User: A tryptophan is the only aromatic residue in this site on a DUF481 domain-containing protein from Ignavibacteria. I have an antibody Fv modelled against it, numbered sequentially along each chain.

Target: MIAAGLGNTWVDNKNTRFKTDYSFTYSFQSDVVKNPFVKNNFPGLRFTYNFWHNLTASTDFESIFIADWNLDNSKDVRIDFYNALPIKISEVFSLKPSLQLLWRNEPSLTEIDLFGSNGTPAGTTVLTPLKKLDSLFSLTLVVKI

Starting Fv: VH: EVQLVQSGAEVKKPGASVKVSCKASGYNPDDRYWYWVRQAPGQGLEWIGEIDINYDEKNFNEKFKSRATLTVDTSTSTAYLELSSLRSEDTAVYYCARDNDYGYWGQGTLVTVSS VL: DIQMTQSPSSLSASVGDRVTITCKASQNVDNELAWFQQKPGKAPKGLIYSASTLRSGVPSRFSGSGSGTDFTLTISSLQPEDFATYYCQQNYSKTSTFGQGTKVEIK

Backbone model:
Amino acid sequence: MIAAGLGNTWVDNKNTRFKTDYSFTYSFQSDVVKNPFVKNNFPGLRFTYNFWHNLTASTDFESIFIADWNLDNSKDVRIDFYNALPIKISEVFSLKPSLQLLWRNEPSLTEIDLFGSNGTPAGTTVLTPLKKLDSLFSLTLVVKI
Amino acid sequence: EVQLVQSGAEVKKPGASVKVSCKASGYNPDDRYWYWVRQAPGQGLEWIGEIDINYDEKNFNEKFKSRATLTVDTSTSTAYLELSSLRSEDTAVYYCARDNDYGYWGQGTLVTVSS
Amino acid sequence: DIQMTQSPSSLSASVGDRVTITCKASQNVDNELAWFQQKPGKAPKGLIYSASTLRSGVPSRFSGSGSGTDFTLTISSLQPEDFATYYCQQNYSKTSTFGQGTKVEIK
């Protein structure tokens, strides 16, 4: 993806940082399975925010939101939404639970086999969409050297 | 109860450097910042800078940014302020402080800069 | 940098008096304002943080109020041990600043 745009910093102090970015993009996409109704290279618009806030002495909150809109296909909207809660455990260790949500209004396709009435493969495949929402929970241990 | 114990008084010549230490007694994992503040004789408090140990990020009063170095040795719970290119106007009591809201202060370290 | 201006620079008062010290910030600091007491030859001592929250062990005759740019420290009934210099400090910005101080003297 190639992008150019503008950013704005709304809050930037000791305990809070909030920044938005607005971009025109050109995307290069390689699908696992070709979809004849979706272009692999397309112009788009990107909106992002980055938010950071100190909750307590030991605990912060991070949030990153990325929305991409395909200008060649108005139904193609993609969202990457990341949230994390960095927690200081000691002077050396921190724990970072996080949740990332990846959403596509038009998910990529994958091939599946067709089966005959007796359960044997029919020798053909059909295209079916991947699910719209993927989620990833992570628990990261951070070590300060 | 956390106590901050600073290194002893120092006398320096102009152009030299000084390194003040501040050792925390007691352990508090919620302590996040080390702060440095100074006070020239007969004057008010002047903020020098801070270090956020969660991110190893440092913020400085612009007046000191080119001459001040802040470090922390987490294994000994000791913070250091190094101030280089000393001038007579750097004569002051130097304080360290901790907690998110300056709850604990060291006893102060007198640094005297004279020819 | 956010400048902090205290008023008055000094005052004279008697034991039992109500004392009010103001602190004005050049920019909004929300409630990220602290008050300190310093006696000669001693390190500063924290009194109030977050504009109005009393530190543990600080007498209830001390109170803080305000938000944004205008803040007040009040001592409801001055005691002999309260004769000191008082400082405000903002911690809103990445670069913290102190007020110039207010000396409270015996009348």

Expert: The structures here are computed rather than measured, as is every verdict on whether binding rises, falls or holds. Each round is compared with the incumbent, the best design so far.

User: Round one is heavy-chain Asp31Thr with light-chain Ser93Ile. Asp31 makes a backbone hydrogen bond to target Lys88, and Ser93 grazes target Lys14. Does this variant at least equal the incumbent?

Expert: No, it is predicted to fall far short. No reliable pose emerges, and either mutation could be responsible.

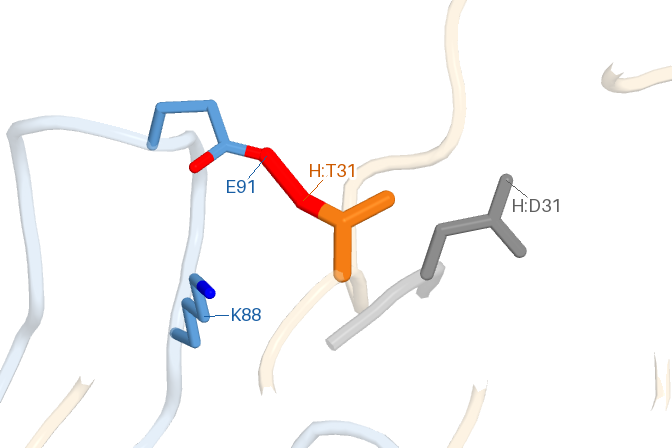
Heavy-chain Asp31Thr near target Lys88 and Glu91, with the old side chain gray, the new one orange and target residues blue. In every panel, a dashed line is a polar contact in that particular model; the text counts only contacts that most of the models share.

User: Evaluate heavy-chain Asp31Thr/Asn100Gln. Asn100 rests against target Ala57.

Expert: It is predicted to match the incumbent, which stays. Gln100 keeps that contact and adds hydrogen bonds to target Asn54 and the Ala57 backbone, while Thr31 only brushes target Lys88 and Glu91. Gains and losses may cancel.

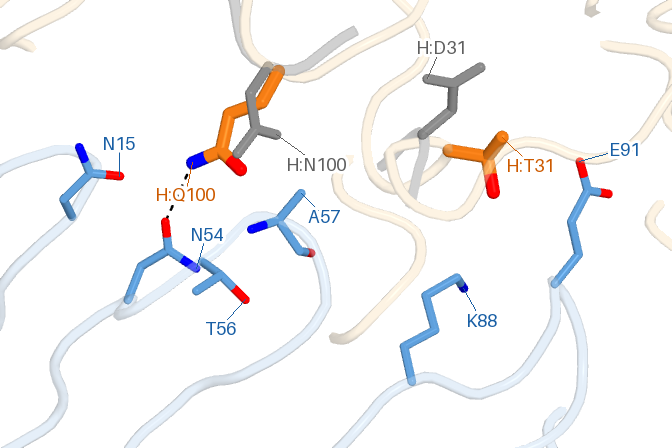
Heavy-chain Asp31Thr/Asn100Gln with target Asn54, Ala57, Lys88 and Glu91.

User: Heavy-chain Arg32 forms a salt bridge with target Asp60. Is Arg32Glu likely to strengthen binding?

Expert: No, predicted binding is far weaker, with no dependable pose. Reversing the charge probably turns attraction to Asp60 into repulsion.

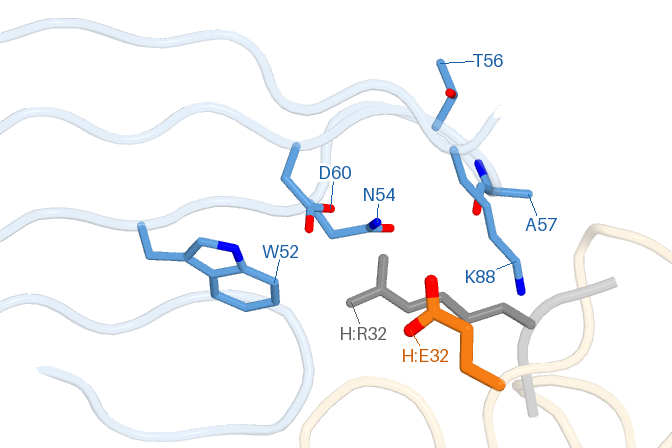
Heavy-chain Arg32Glu near target Trp52, Asp60 and Lys88.

User: How does binding shift with heavy-chain Ile53Thr/Asn100Gln/Asp101Tyr? Ile53 lies against target Lys88 and makes a backbone hydrogen bond to target Lys144. Asn100 touches Ala57, and Asp101 has no lasting contact.

Expert: It shifts upward in the prediction, making this the incumbent. Thr53 hydrogen-bonds to Lys88, Gln100 again bonds to target Asn54 and Ala57, and Tyr101 makes no lasting contact. A hydroxyl plausibly suits the lysine, but no single mutation can take the credit.

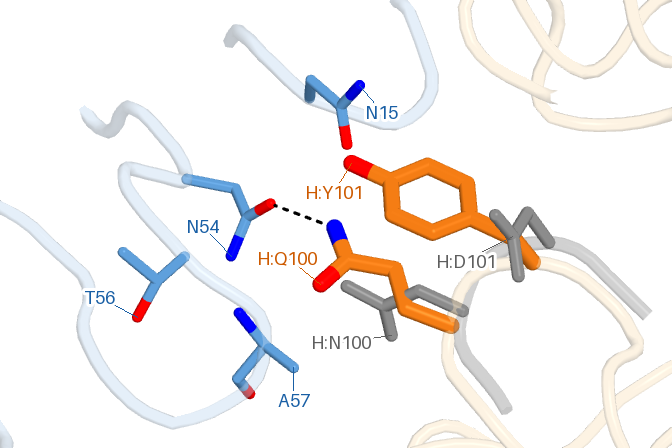
Heavy-chain Asn100Gln/Asp101Tyr with target Asn15, Asn54, Thr56 and Ala57.

User: Rate heavy-chain Asp31Thr with light-chain Arg55Gln/Ser93Ile. Asp31 and Arg55 have no stable contacts at this point, and Ser93 skims target Lys14.

Expert: Very harmful, by prediction, and the pose is uncertain. Suspicion falls on Ser93Ile, shared with round one, though it is not isolated here.

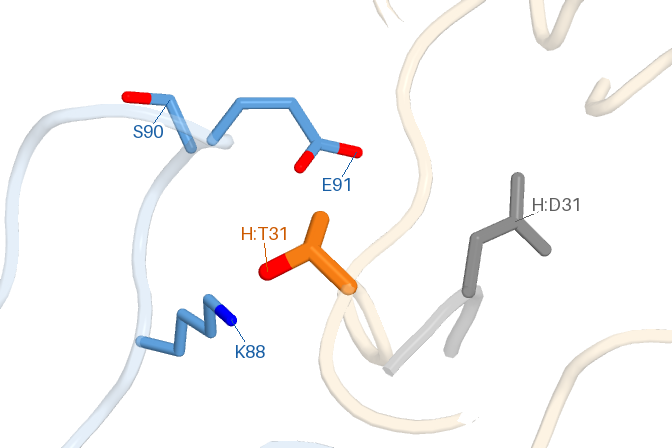
Heavy-chain Asp31Thr near target Lys88, Ser90 and Glu91.

User: Heavy-chain Asn54 hydrogen-bonds to target Lys88 and sits against it. Is Asn54Leu at least as good as the incumbent?

Expert: Yes, it is predicted to surpass it and takes over. Leu54 nestles against target Pro86 and Lys88, suggesting that the proline ring and the lysine's hydrocarbon stem favor a nonpolar partner. Heavy-chain Thr53 gains a backbone hydrogen bond to Lys88, while heavy-chain Tyr27 and Tyr33 lose contacts.

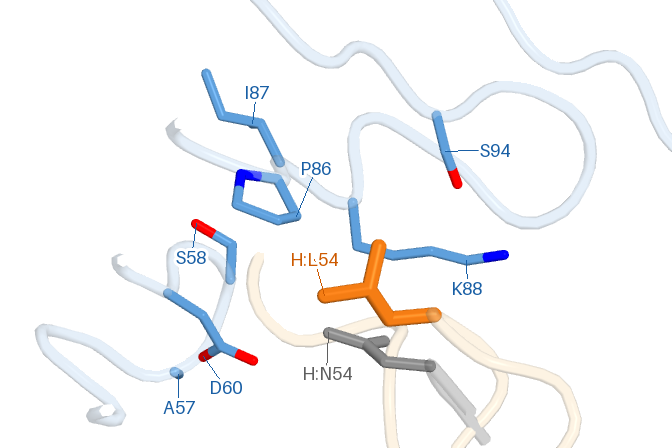
Heavy-chain Asn54Leu beside target Pro86, Ile87 and Lys88.

User: Evaluate heavy-chain Asp31Leu/Tyr35Trp/Leu54Phe. Asp31 now touches target Ser90 and the like-charged Glu91, Tyr35 grazes target Lys14, and Leu54 covers Pro86 and Lys88.

Expert: It is expected to match the incumbent, so nothing carries forward. Leu31 makes a backbone hydrogen bond to Lys88, Trp35 still only grazes Lys14, and Phe54 spreads across target Asp60, Pro86, Ile87 and Lys88. Heavy-chain Tyr55 loses Pro86, so the larger ring may just redistribute the packing.

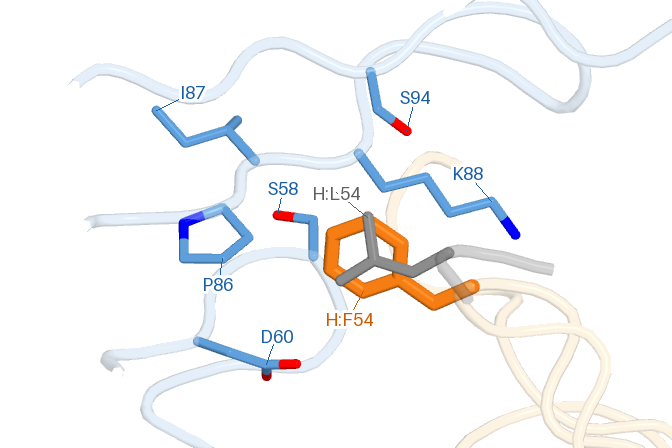
Heavy-chain Leu54Phe with target Asp60, Pro86, Ile87 and Lys88.

User: Is heavy-chain Asp31Thr with light-chain Lys94Phe likely to strengthen binding? Asp31 remains beside Ser90 and Glu91. Lys94 forms a salt bridge with target Asp12 but lies near target Arg17.

Expert: Yes, the prediction improves, and this becomes the incumbent. Thr31 keeps both contacts without the charge, and Phe94 lies across target Asp12, Asn13, Lys14 and Arg17. Removing two like-charge pairings may outweigh the lost salt bridge, though each mutation's share is unknown.

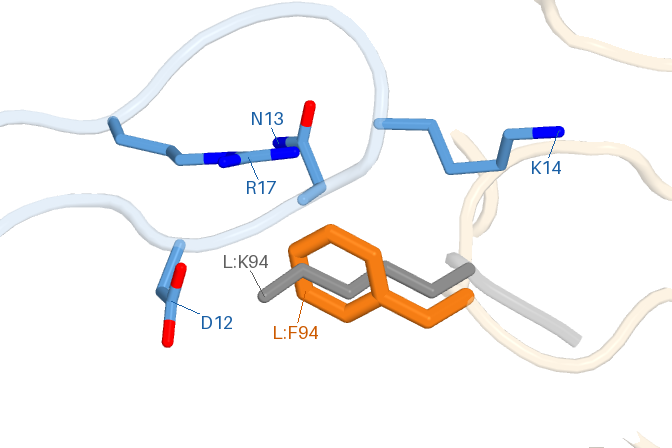
Light-chain Lys94Phe with target Asp12, Asn13, Lys14 and Arg17.

User: How does binding shift with light-chain Glu32Gln/Ser93Ile? Glu32 touches and hydrogen-bonds to target Asn15, and Ser93 brushes Lys14.

Expert: Predicted binding drops steeply, leaving no trustworthy pose. Glutamine could in principle still bond to Asn15, but its effect cannot be separated from that of Ile93.

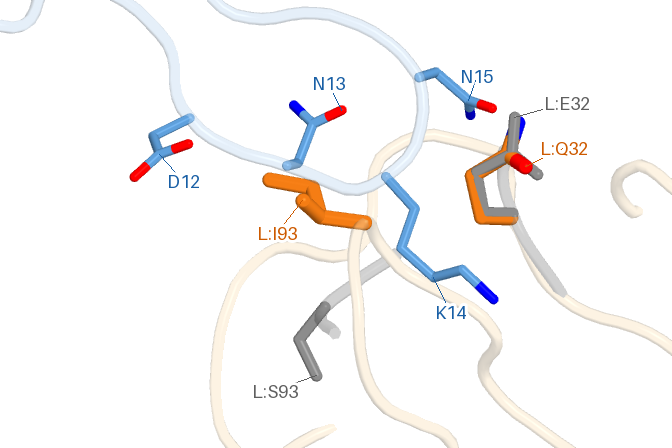
Light-chain Glu32Gln/Ser93Ile laid onto the incumbent's pose, near target Asn13, Lys14 and Asn15.

User: Rate light-chain Ser93Ile alone, again replacing that faint contact with target Lys14.

Expert: Severely harmful in the prediction, with no settled pose, so this mutation suffices to cause a collapse. So faint a contact does not explain it. Perhaps the bulky, branched isoleucine distorts the loop where light-chain Tyr92 pairs backbone to backbone with Lys14.

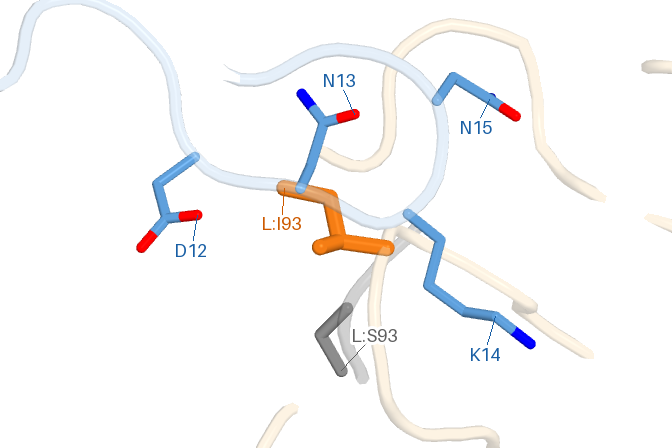
Light-chain Ser93Ile laid onto the incumbent's pose, near target Asn13, Lys14 and Asn15.

User: Does heavy-chain Tyr33Phe with light-chain Ser93Ile at least equal the incumbent? Tyr33 lightly touches target Asn54 and Ala57, and Ser93 skims Lys14.

Expert: No, it is computed to be far worse, without a credible pose. Ile93 could account for that alone, so the value of the tyrosine's hydroxyl stays unknown.

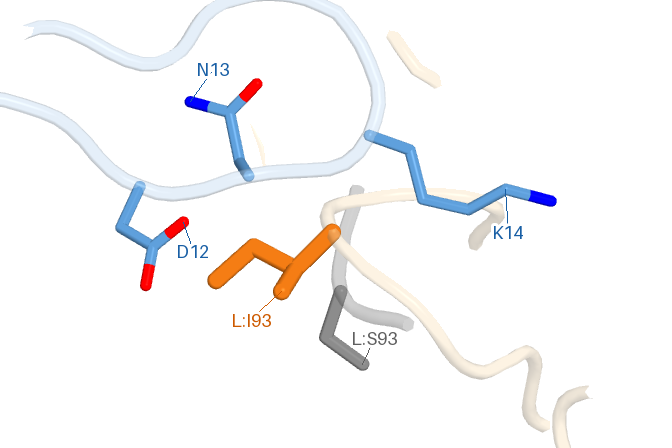
Light-chain Ser93Ile laid onto the incumbent's pose, beside target Asp12, Asn13 and Lys14.

User: Evaluate heavy-chain Arg98Phe with light-chain Phe94Tyr. Arg98 forms a salt bridge with target Glu91, and Phe94 covers target Asp12, Asn13, Lys14 and Arg17.

Expert: It is predicted to underperform, so the incumbent stands. Tyr94 keeps the packing and adds hydrogen bonds to Asp12, Arg17 and the Asn13 backbone. Phe98 has no lasting contact, and heavy-chain Thr53 loses a hydrogen bond to target Lys88. The missing salt bridge is a plausible cause, but neither mutation is isolated.

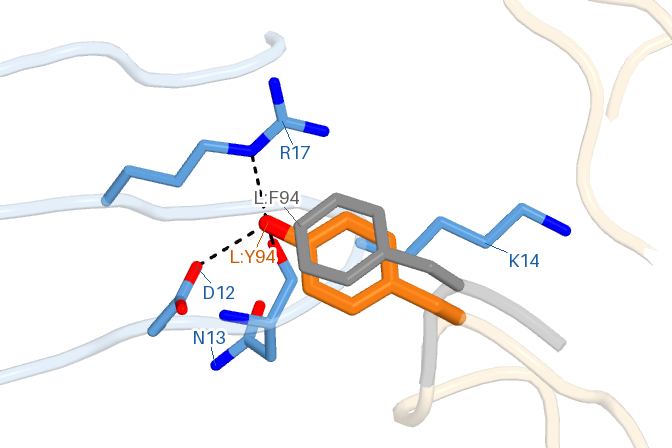
Light-chain Phe94Tyr with target Asp12, Asn13, Lys14 and Arg17.

User: Heavy-chain Lys58 has no stable target contact. Is Lys58Ile likely to strengthen binding?

Expert: No, it is predicted to be neutral and is not kept. Ile58 makes no steady contact either, which probably explains the indifference.

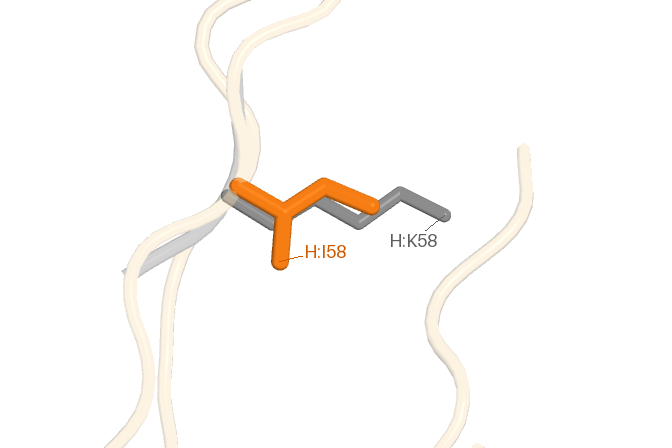
Heavy-chain Lys58Ile, with no target residue close enough to draw.

User: How does binding shift with heavy-chain Leu54Trp and light-chain Tyr92Glu? Leu54 now rests on target Pro86, Ile87 and Lys88. Tyr92 touches and hydrogen-bonds to target Asn13, and its backbone pairs with that of Lys14.

Expert: It shifts sharply downward in the prediction, and no reliable pose remains. Tryptophan may be too large for its patch, glutamate may be a poor substitute for the ring against Asn13, or both.

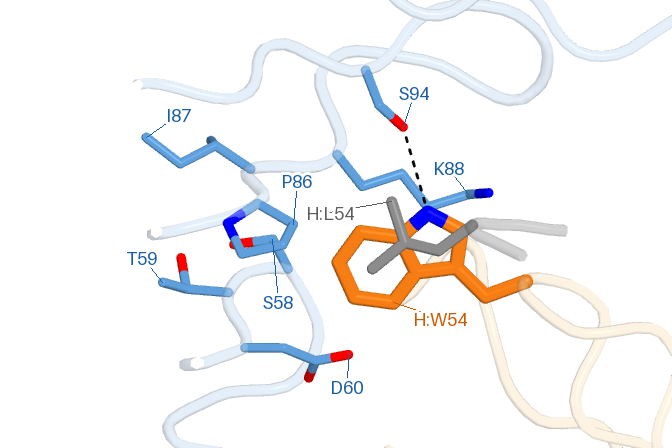
Heavy-chain Leu54Trp near target Asp60, Pro86, Ile87 and Lys88.

User: Rate light-chain Thr95Pro. Thr95 has no lasting target contact.

Expert: Neutral, by prediction, so the incumbent stays. Pro95 has no steady contact either, but it seems to reshape the loop. Light-chain Asn91 gains a hydrogen bond to target Lys14, perhaps offsetting Phe94's lost packing on target Asp12, Asn13 and Arg17.

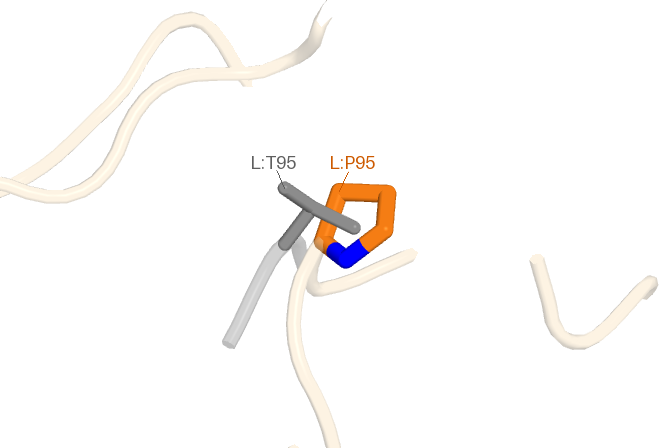
Light-chain Thr95Pro, with no target residue near enough to show.

User: Which design is best overall, and what does this target want?

Expert: The round-eight design, carrying heavy-chain Asp31Thr/Ile53Thr/Asn54Leu/Asn100Gln/Asp101Tyr and light-chain Lys94Phe. It is predicted to bind far better than the start, with moderate confidence in its interface.

Final Fv: VH: EVQLVQSGAEVKKPGASVKVSCKASGYNPDTRYWYWVRQAPGQGLEWIGEIDTLYDEKNFNEKFKSRATLTVDTSTSTAYLELSSLRSEDTAVYYCARDQYYGYWGQGTLVTVSS VL: DIQMTQSPSSLSASVGDRVTITCKASQNVDNELAWFQQKPGKAPKGLIYSASTLRSGVPSRFSGSGSGTDFTLTISSLQPEDFATYYCQQNYSFTSTFGQGTKVEIK

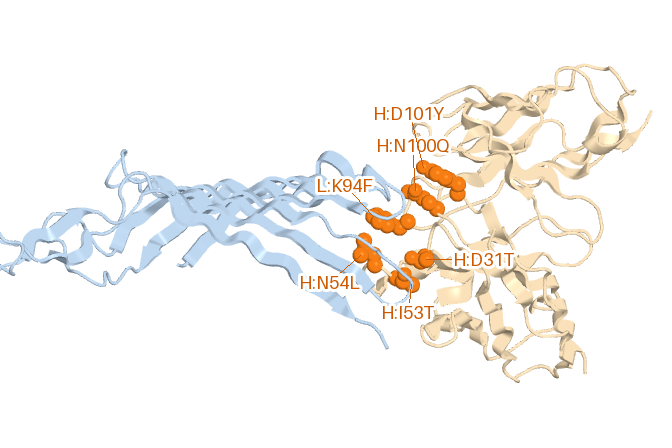
The whole final complex, with the target pale blue, the binder pale orange and side chains that differ from the start as orange spheres.

On the heavy chain, the predictions favor Arg32 against target Asp60 and a nonpolar residue such as leucine at 54 against target Pro86, Ile87 and Lys88. With less certainty, they favor Arg98 and an uncharged Thr31 by target Glu91, Thr53 bonding to Lys88, and Gln100 reaching target Asn54 and Ala57. Heavy-chain Tyr55 bonds to target Trp52 and Asp60, while heavy-chain Glu50 and Asp56 pair with target Lys14 and Lys144, though these three go untested.

On the light chain, the favored design has Glu32 bonding to target Asn15, aromatics at 92 and 94 along target Asp12 to Lys14, and a small serine between them.

The predictions argue most clearly against isoleucine at light-chain 93 and glutamate at heavy-chain 32. They also suggest avoiding like charges beside target Glu91 and Arg17, and not pairing tryptophan at heavy-chain 54 with glutamate at light-chain 92.